Biochemist: The target is the ribonuclease P protein component from Propionibacteriaceae.

Target sequence: MHVRRPDTQNPPEATRVGFVVSKKVGNAVTRNRVKRRLRHIVATLEAPFPTDVVVRALPSAAVAGPELRDDVAGAWRRAFSKAA

Starting binder: SNFIQIIIIHYEKNIINIPFGGEVIEIESDKPFSEFSKEDYKKILKKGVKRYKELRAKGGKKAKEYDEQIDEFEKEIDEDFDVDFEFEGEEEEQ

Modelled complex:
Amino acid sequence: MHVRRPDTQNPPEATRVGFVVSKKVGNAVTRNRVKRRLRHIVATLEAPFPTDVVVRALPSAAVAGPELRDDVAGAWRRAFSKAA
Amino acid sequence: SNFIQIIIIHYEKNIINIPFGGEVIEIESDKPFSEFSKEDYKKILKKGVKRYKELRAKGGKKAKEYDEQIDEFEKEIDEDFDVDFEFEGEEEEQ
């Protein structure tokens, strides 16, 4: 097996987003719906620099109404502000 | 956010930087980020939780809200963490 260390002088070309939805969110249908909602919202957001992002859905996301978009957008901006 | 947590994963060479509760937790990686499986991400996240708790016990930043969020996250990892990564920059729908 050949191990290659990441080279920080060559950062990723694009931001990659992983979604994590625990079983506490609900059944498979509910978890897939929450993941789709989050993916759709994140697709409208821009990262100030390419990196990897993990978005973890909390159980309350299962019952989130229209406020989810603004909440996610705010959390996204705050996370990148701290990471810069 | 009441609905989500955002974890930005930075790596420099073989060090992954994970922000938890106002701290930046450094974790050494055995392999390149591009080779991470879902299980590898789960392990890294659990390491981050453990190291944050150790740092807090040594008098790190006080963050009662962060403590509650971290405890809940650790419980979710332990109970039945279903990791399903879909990365932007790949075809997400065919």
């Amino acid at each position: 097996m050949h191990v290659r260390r990441p080279d920080t002088q060559n950062p990723p070309e694009a931001t990659r987003v992983g979604f994590v939805v625990s079983k506490k969110v609900g059944n498979a249908v509910t978890r897939n719906r929450v993941k789709r909602r989050l993916r759709h919202i994140v697709a409208t957001l821009e990262a100030p620099f390419p990196t990897d992002v993990v978005v973890r859905a909390l159980p309350s996301a299962a019952v989130a109404g229209p406020e989810l978009r603004d909440d996610v957008a705010g959390a996204w901006r705050r996370a990148f502000s701290k990471a810069a | 956010s009441n609905f989500i947590q955002i974890i930005i994963i930075h790596y420099e060479k073989n060090i992954i930087n994970i922000p938890f509760g106002g701290e930046v937790i450094e974790i050494e990686s055995d392999k390149p980020f591009s080779e991470f499986s879902k299980e590898d991400y789960k392990k890294i996240l659990k390491k981050g939780v453990k190291r944050y708790k150790e740092l807090r016990a040594k008098g790190g930043k006080k963050a009662k809200e962060y403590d509650e969020q971290i405890d809940e996250f650790e419980k979710e990892i332990d109970e039945d963490f279903d990791v399903d990564f879909e990365f932007e920059g790949e075809e997400e729908e065919q």

All structures and effects on binding discussed here come from computational prediction, not laboratory measurement.

Is the S1E/I4P variant a stronger or weaker binder than our template, the starting design?

Structural biologist: Weaker, by prediction, so the template stays. Binder S1 hydrogen-bonds to target D71, and I4, in the binder's first strand, nestles among target L38, V55, V72 and A75. The variant cannot be placed reliably, so its contacts are unknown. Proline may distort the strand and fill that hydrophobic pocket poorly, while glutamate could repel D71.

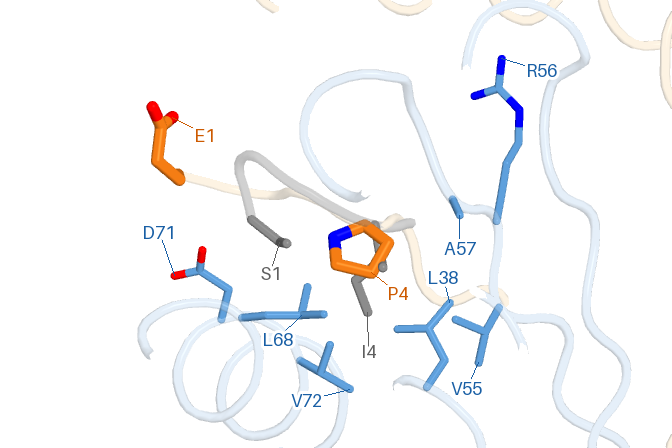
I4P and S1E with target L38, V55, D71 and V72, showing old side chains in gray, new ones in orange and target residues in blue. Here and below, any dashes link polar atoms that lie close in one sampled model; the text follows the consensus of the predictions, so the two can differ.

Biochemist: Can I order Q5D/F33W without worrying about losing binding?

Structural biologist: Yes, predicted binding holds steady, though neither edit is kept. Binder position 5 retains its backbone hydrogen bond with target R56 and gains a salt bridge to it, but stops touching target L58. Binder loop residue 33 leaves target D52 for N10, P12 and R16. These exchanges may balance out.

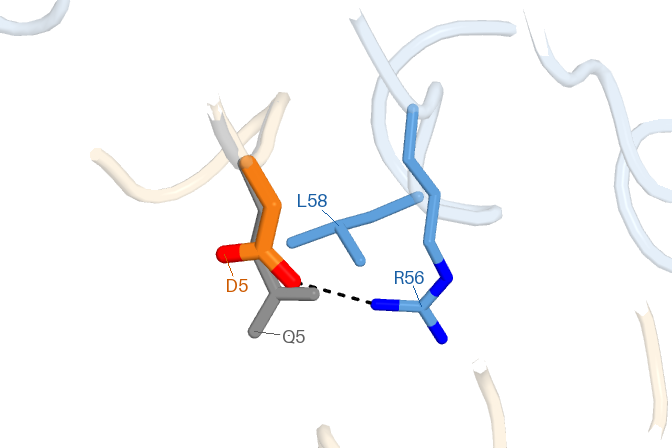
Q5D with target R56 and L58.

Biochemist: How would you tag P32K/E72Q: better, worse or tie?

Structural biologist: A predicted tie, so the template stands. Binder K32 reaches target Q9, where proline had no stable partner. In the binder's second helix, Q72 still touches target K24 but lacks the charge for glutamate's salt bridge. Either that bridge matters little or the new contact compensates.

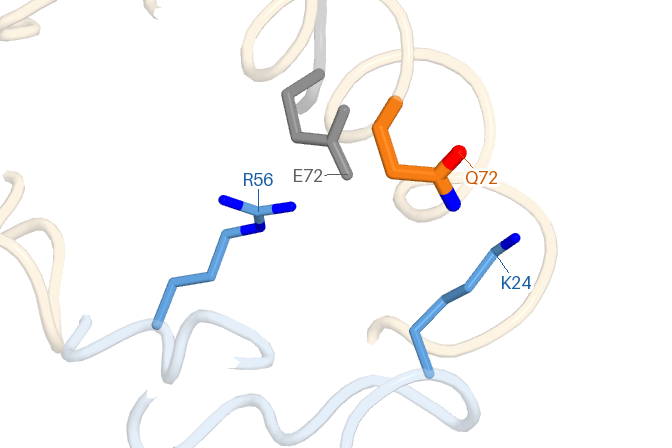
E72Q with target K24 and R56.

Biochemist: Is N14S/F33M stronger or weaker than the template?

Structural biologist: Neither: it is modelled about on par and isn't adopted. Binder position 14 has no lasting contact either way. Binder M33 rests against target D52 as phenylalanine did, and backbone hydrogen bonds appear from M33 to target R16 and from binder Q69 to target R56, without evident benefit.

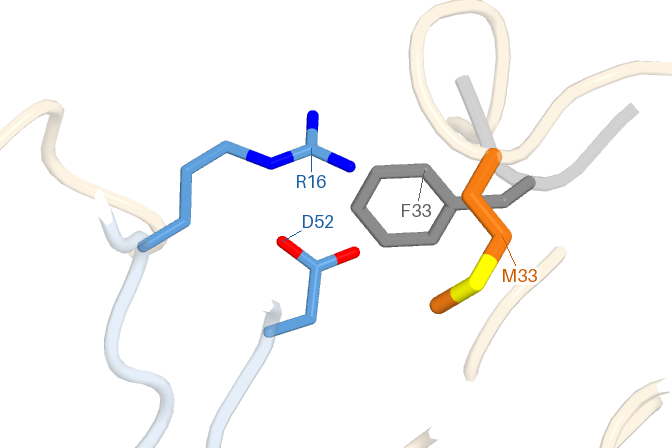
F33M with target R16 and D52.

Biochemist: Can I order Q5M/N17F without sacrificing binding?

Structural biologist: Yes, binding is predicted to improve, and this becomes the template. Binder M5 gives up glutamine's side-chain hydrogen bond to target R56 and its contact with L58, but still lies against R56 and pairs with its backbone. Binder position 17 finds no consistent partner before or after. The pose shifts, bringing binder Q69 onto target L58 and binder F85 onto target V17 and D52. That reseating may explain the gain, but neither edit can be credited alone.

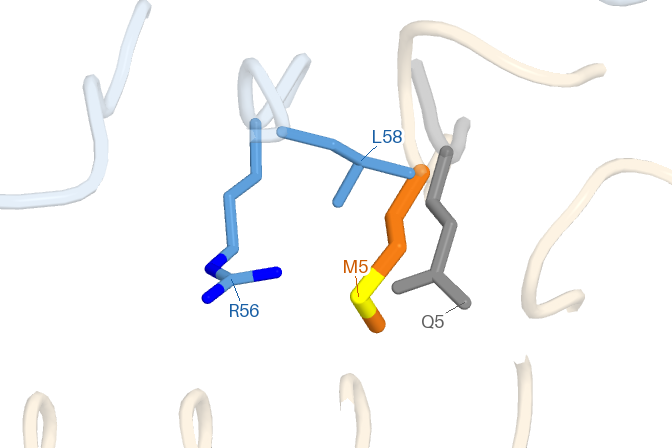
Q5M with target R56 and L58.

Biochemist: Better, worse or tie for F3L/M5L?

Structural biologist: Worse in the prediction, so both are dropped. Binder L3 keeps its backbone bond with target L58 but loses phenylalanine's reach to target A61 and E67. Binder L5 holds target R56 only through the backbone, and binder I4 loses target V55. Leucine may be too short for both sites.

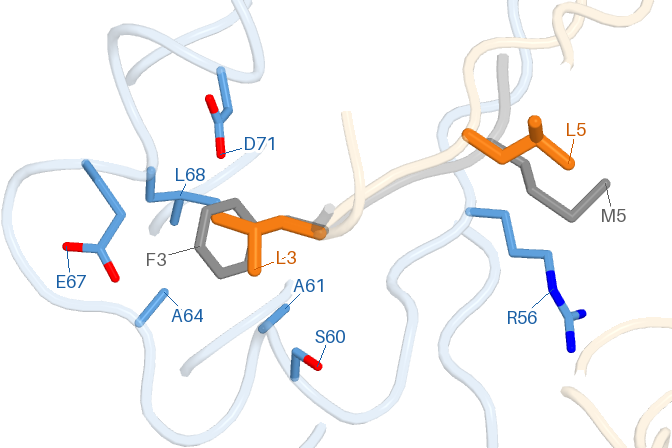
F3L and M5L with target R56, A61, E67 and L68.

Biochemist: Does I4Y/E76D bind more strongly or more weakly than the template?

Structural biologist: More weakly, as modelled. Binder Y4 loses target L38 and V55, lying instead along the target helix at L68, D71, V72 and A75. Binder D76 keeps a hydrogen bond to target S22 but loses the salt bridge with target R56. The pose shifts, perhaps because tyrosine is too bulky for isoleucine's pocket, though the edits aren't separated.

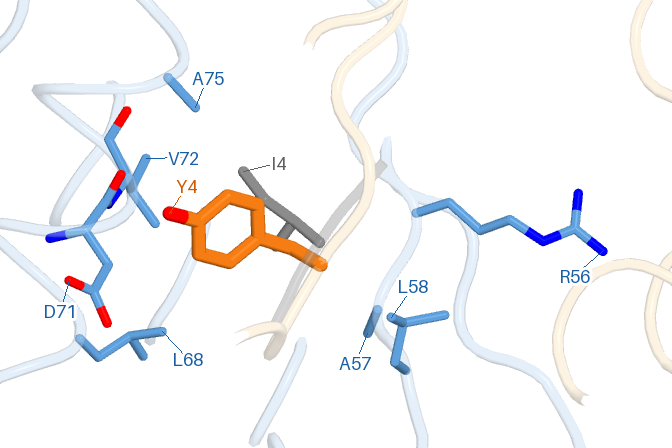
I4Y with target L68, D71, V72 and A75.

Biochemist: Is N2D/E12K safe to order, as far as binding goes?

Structural biologist: Yes, binding is expected to hold, and the template is unchanged. Binder D2 preserves asparagine's backbone hydrogen bonds to target S60 and D71, which may be why its negative charge near D71 is tolerated. Binder loop position 12 has no regular contact with either charge.

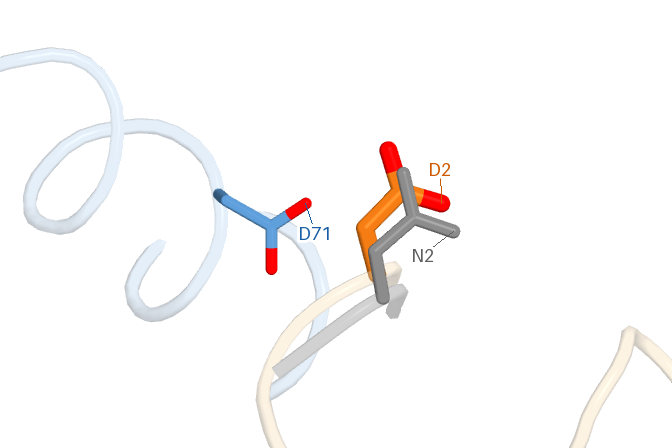
N2D with target D71.

Biochemist: Which tag fits I4K/I7V: better, worse or tie?

Structural biologist: Worse, by prediction. Binder K4 abandons the hydrophobic pocket for a salt bridge with target D71, and binder S1, N2 and F3 lose hydrogen bonds to the target. Binder V7 maintains the backbone pairing with target V54. I suspect the new charge pair cannot repay the lost burial of isoleucine.

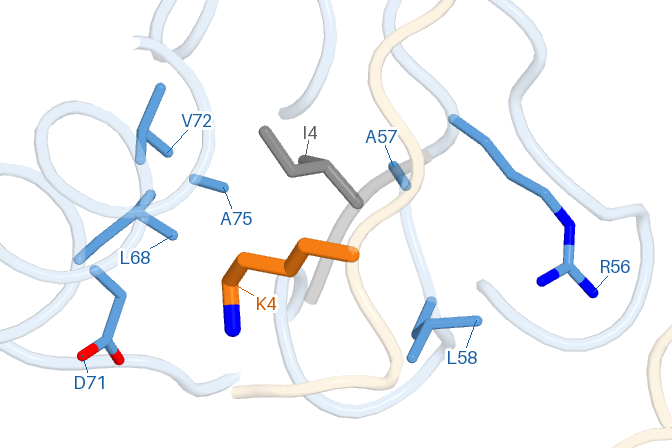
I4K with target L58, D71, V72 and A75.

Biochemist: Is I4K/F73Y a stronger or weaker binder?

Structural biologist: Far weaker in the model, with a different pose. Binder K4 leaves its pocket and takes the site F3 held, around target A61, A64 and L68, forming salt bridges with target E67 and D71. Binder residue 73 moves from target R56 to L58. This suggests the strand slips out of register as lysine finds acidic partners.

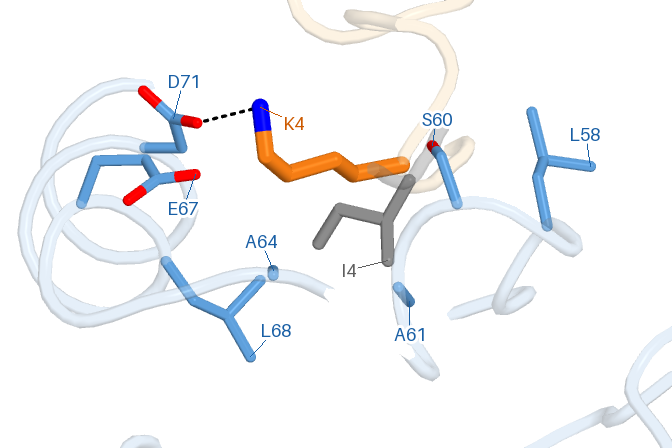
I4K with target A61, E67, L68 and D71, the old binder laid onto the new pose.

Biochemist: Can I order Q69Y/E72Y and count on keeping binding?

Structural biologist: No, predicted binding drops. Binder Y69 loses glutamine's contact with target L58, and binder Y72 trades the salt bridge with target K24 for contact with P59. The pose shifts, and binder F85 comes away from target R16 and V17. Two large rings on this helix may unsettle the fit elsewhere.

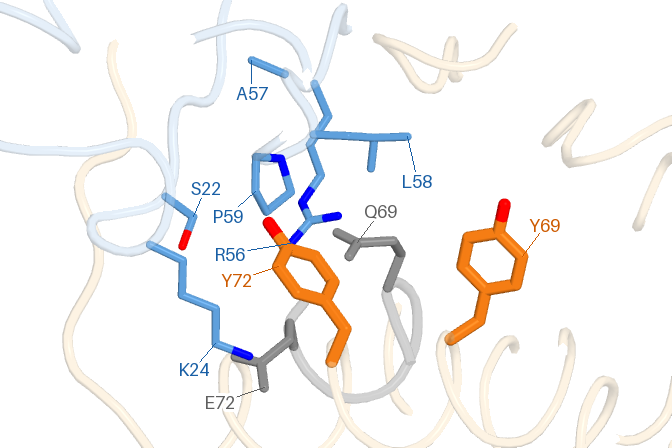
E72Y and Q69Y with target K24, L58 and P59.

Biochemist: Tag I9E/E76M for me: better, worse or tie?

Structural biologist: Worse, as computed. Binder E9 keeps its backbone bonds to target T51 and D52, but replaces isoleucine's packing against D52 with a like charge nearby. Binder M76 loses the hydrogen bond to target S22 and the salt bridge with R56, touching target L58 and P59 in a shifted pose. Both edits plausibly spoil the charge match.

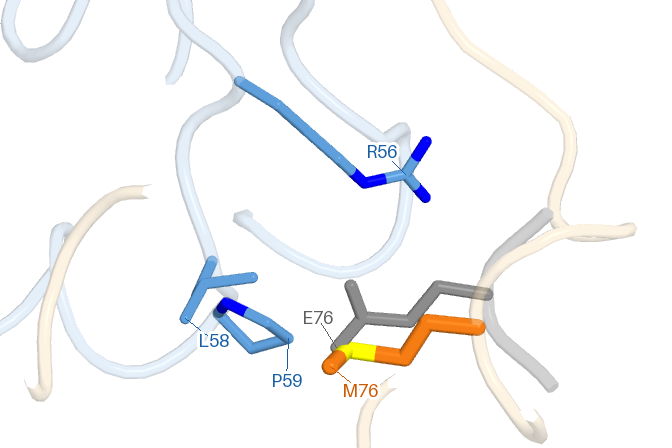
E76M with target R56, L58 and P59, the old binder superimposed on the new pose.

Biochemist: Stronger or weaker with M5K/E72F?

Structural biologist: Predicted weaker. Binder K5 still pairs with the backbone of target R56 but no longer lies against that residue, possibly because both are positive. Binder F72 gives up the salt bridge to target K24 and settles on target R56 and L58. As the pose shifts, binder F73 and Q69 lose those same partners, so the new ring may merely displace its neighbours.

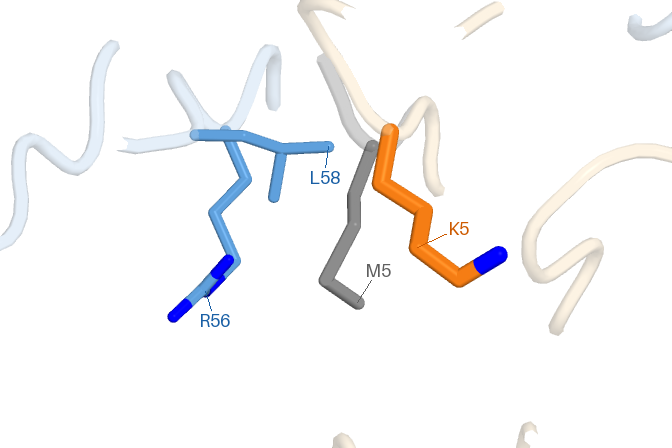
M5K with target R56 and L58.

Biochemist: Could I order I6T/K13F without losing binding?

Structural biologist: No, binding is expected to fall. Binder I6 covers target A75, W76 and A79, whereas the smaller, more polar threonine reaches only A79. Binder K13 just grazes target A83 and A84, and F13 has no persistent contact. Thinner hydrophobic cover on the target helix seems the likelier cause.

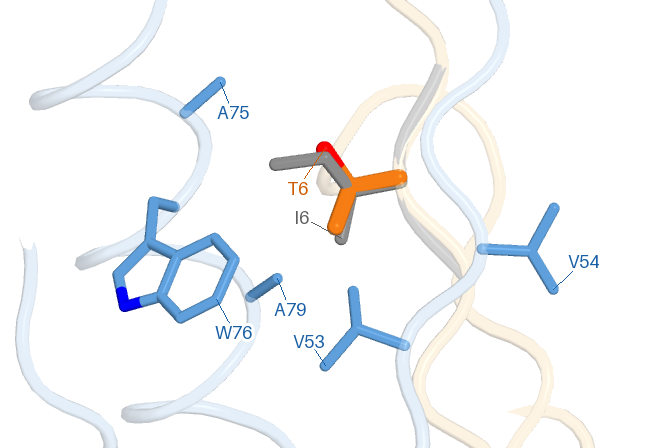
I6T with target A75, W76 and A79.

Biochemist: Is Y11H/F20P better, worse or a tie?

Structural biologist: Far worse, by prediction. Binder H11 loses tyrosine's contacts with target P11 and P12. Binder P20 touches target L58, where F20 had no steady partner, but proline lacks a backbone NH and may disrupt the binder's second strand. The pose shifts, separating binder F81 from target V20 and breaking binder E72's bridge to target K24. Either edit could be responsible.

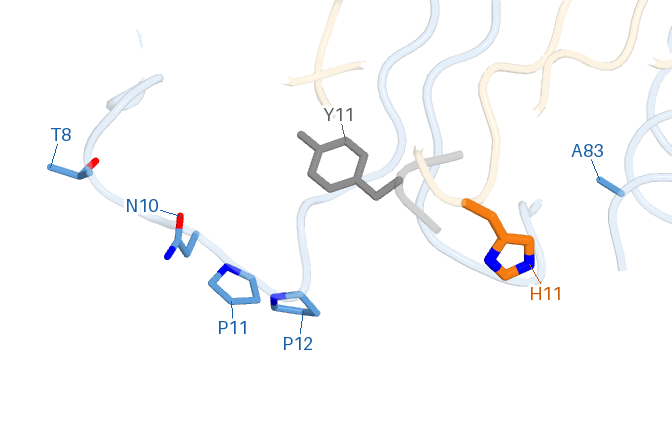
Y11H with target N10, P11 and P12.

Biochemist: Is P19V/E76D stronger or weaker than the template?

Structural biologist: Far stronger in the prediction, and it becomes the new template. Binder V19 meets target A79, where proline made no stable contact, and valine generally suits a strand better. Binder D76 lets go of target S22 but keeps the salt bridge with R56. Binder I7 also gains packing against target V54, and binder Q69 against target P59. E76D also appeared beside I4Y, where that bridge broke and predicted binding fell, so its own contribution remains unresolved.

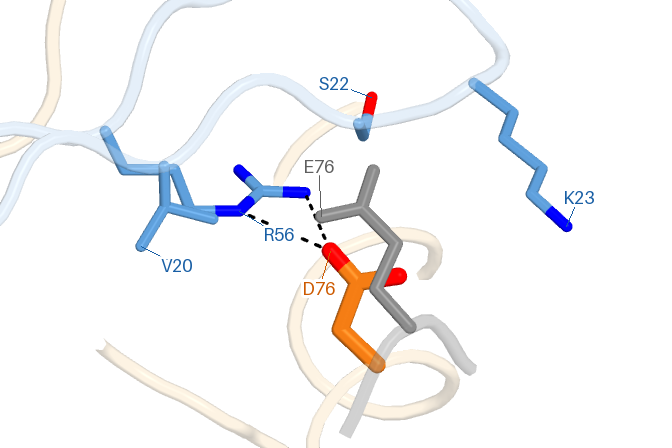
E76D with target S22 and R56.

Biochemist: Can I order I9F/F17L with no worry about binding?

Structural biologist: No, modelled binding declines. Binder F9 makes the same contacts with target T51 and D52 as isoleucine. Binder F17 touches target A83 in this template, and L17 touches both K82 and A83. Binder I8 moves from target A83 to V53, and binder V83 loses target V54. These small changes don't clearly explain the decline.

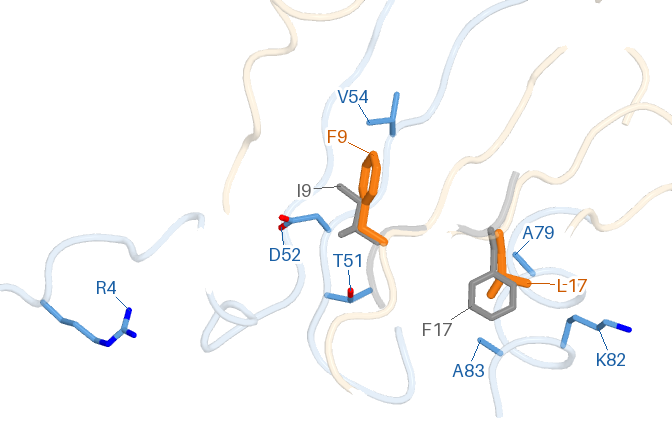
I9F and F17L with target T51, D52, K82 and A83.

Biochemist: What is the tag for F73V/D80E: better, worse or tie?

Structural biologist: Worse, as predicted. Binder V73 still contacts target R56, and binder E80 only brushes target V20 and R56, where D80 had no firm contact. Binder V83 again loses target V54. Valine may cover arginine less well than a flat ring does, though the contacts don't establish that.

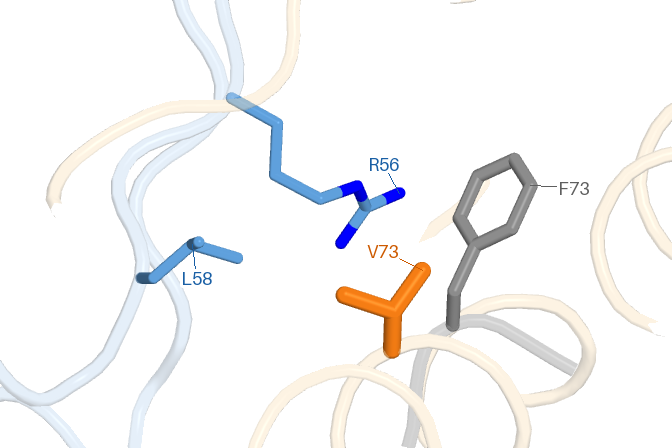
F73V with target R56 and L58.

Biochemist: Does F17Q/F73L come out stronger or weaker?

Structural biologist: Weaker in the model, so the template stays. Binder Q17 swaps nonpolar contact with target A83 for a hydrogen bond to the backbone of target A79, while binder L73 remains against target R56. Binder I7 and I8 lose their packing against target V54 and A83, respectively. Losing either aromatic ring could contribute.

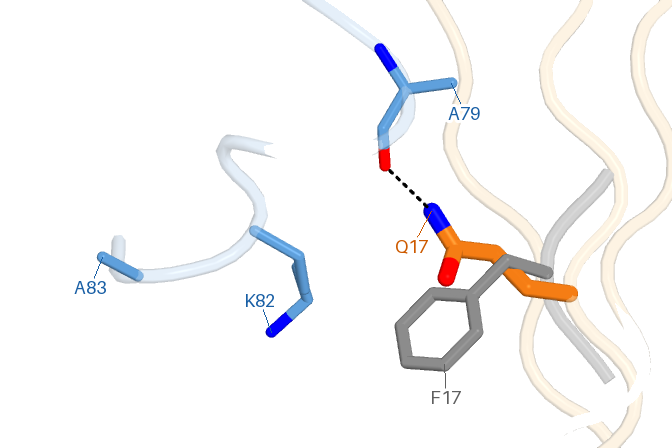
F17Q with target A79, K82 and A83.

Biochemist: Which design is best overall?

Structural biologist: The one carrying Q5M/N17F/P19V/E76D, which is predicted to bind far better than the start and has a confidently modelled interface.

Final binder: SNFIMIIIIHYEKNIIFIVFGGEVIEIESDKPFSEFSKEDYKKILKKGVKRYKELRAKGGKKAKEYDEQIDEFEKDIDEDFDVDFEFEGEEEEQ

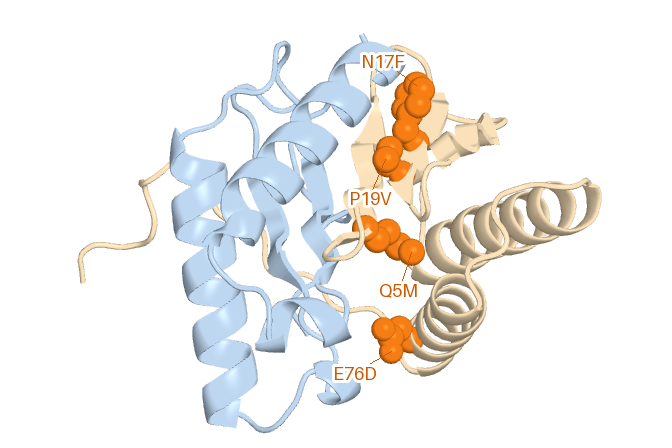
The whole final complex, with the target pale blue, the binder pale orange and side chains that differ from the start as orange spheres.

Biochemist: So what does this target want from a binder?

Structural biologist: The predictions favor a binder strand whose backbone pairs with target D52, V54, R56 and L58, with hydrophobic side chains facing the neighbouring helices. That means an aromatic F3 near target A61 and L68, an aliphatic I4 in the pocket of target L38, V55, V72 and A75, and I6 and I8 along target A75 to A83. The binder's second strand extends that nonpolar cover with F17 and V19.

Around target R56, they favor methionine at binder position 5, phenylalanine at 73 and an acid at 76. At the edges, binder Y11 meets target P11 and P12, binder F85 lies over target R16 to G18, and binder E72 and E86 pair with target K24 and R39. Binder positions 2, 12, 14, 32 and 33 tolerate the edits tried.

The predictions disfavor proline in the binder's strands, charge or aromatic bulk at position 4, smaller side chains at 3, 6, 11, 17 or 73, rings at 72, and like charges at 5 and 9, beside target R56 and D52. Because every variant carries two edits, each of these single-position preferences remains an inference.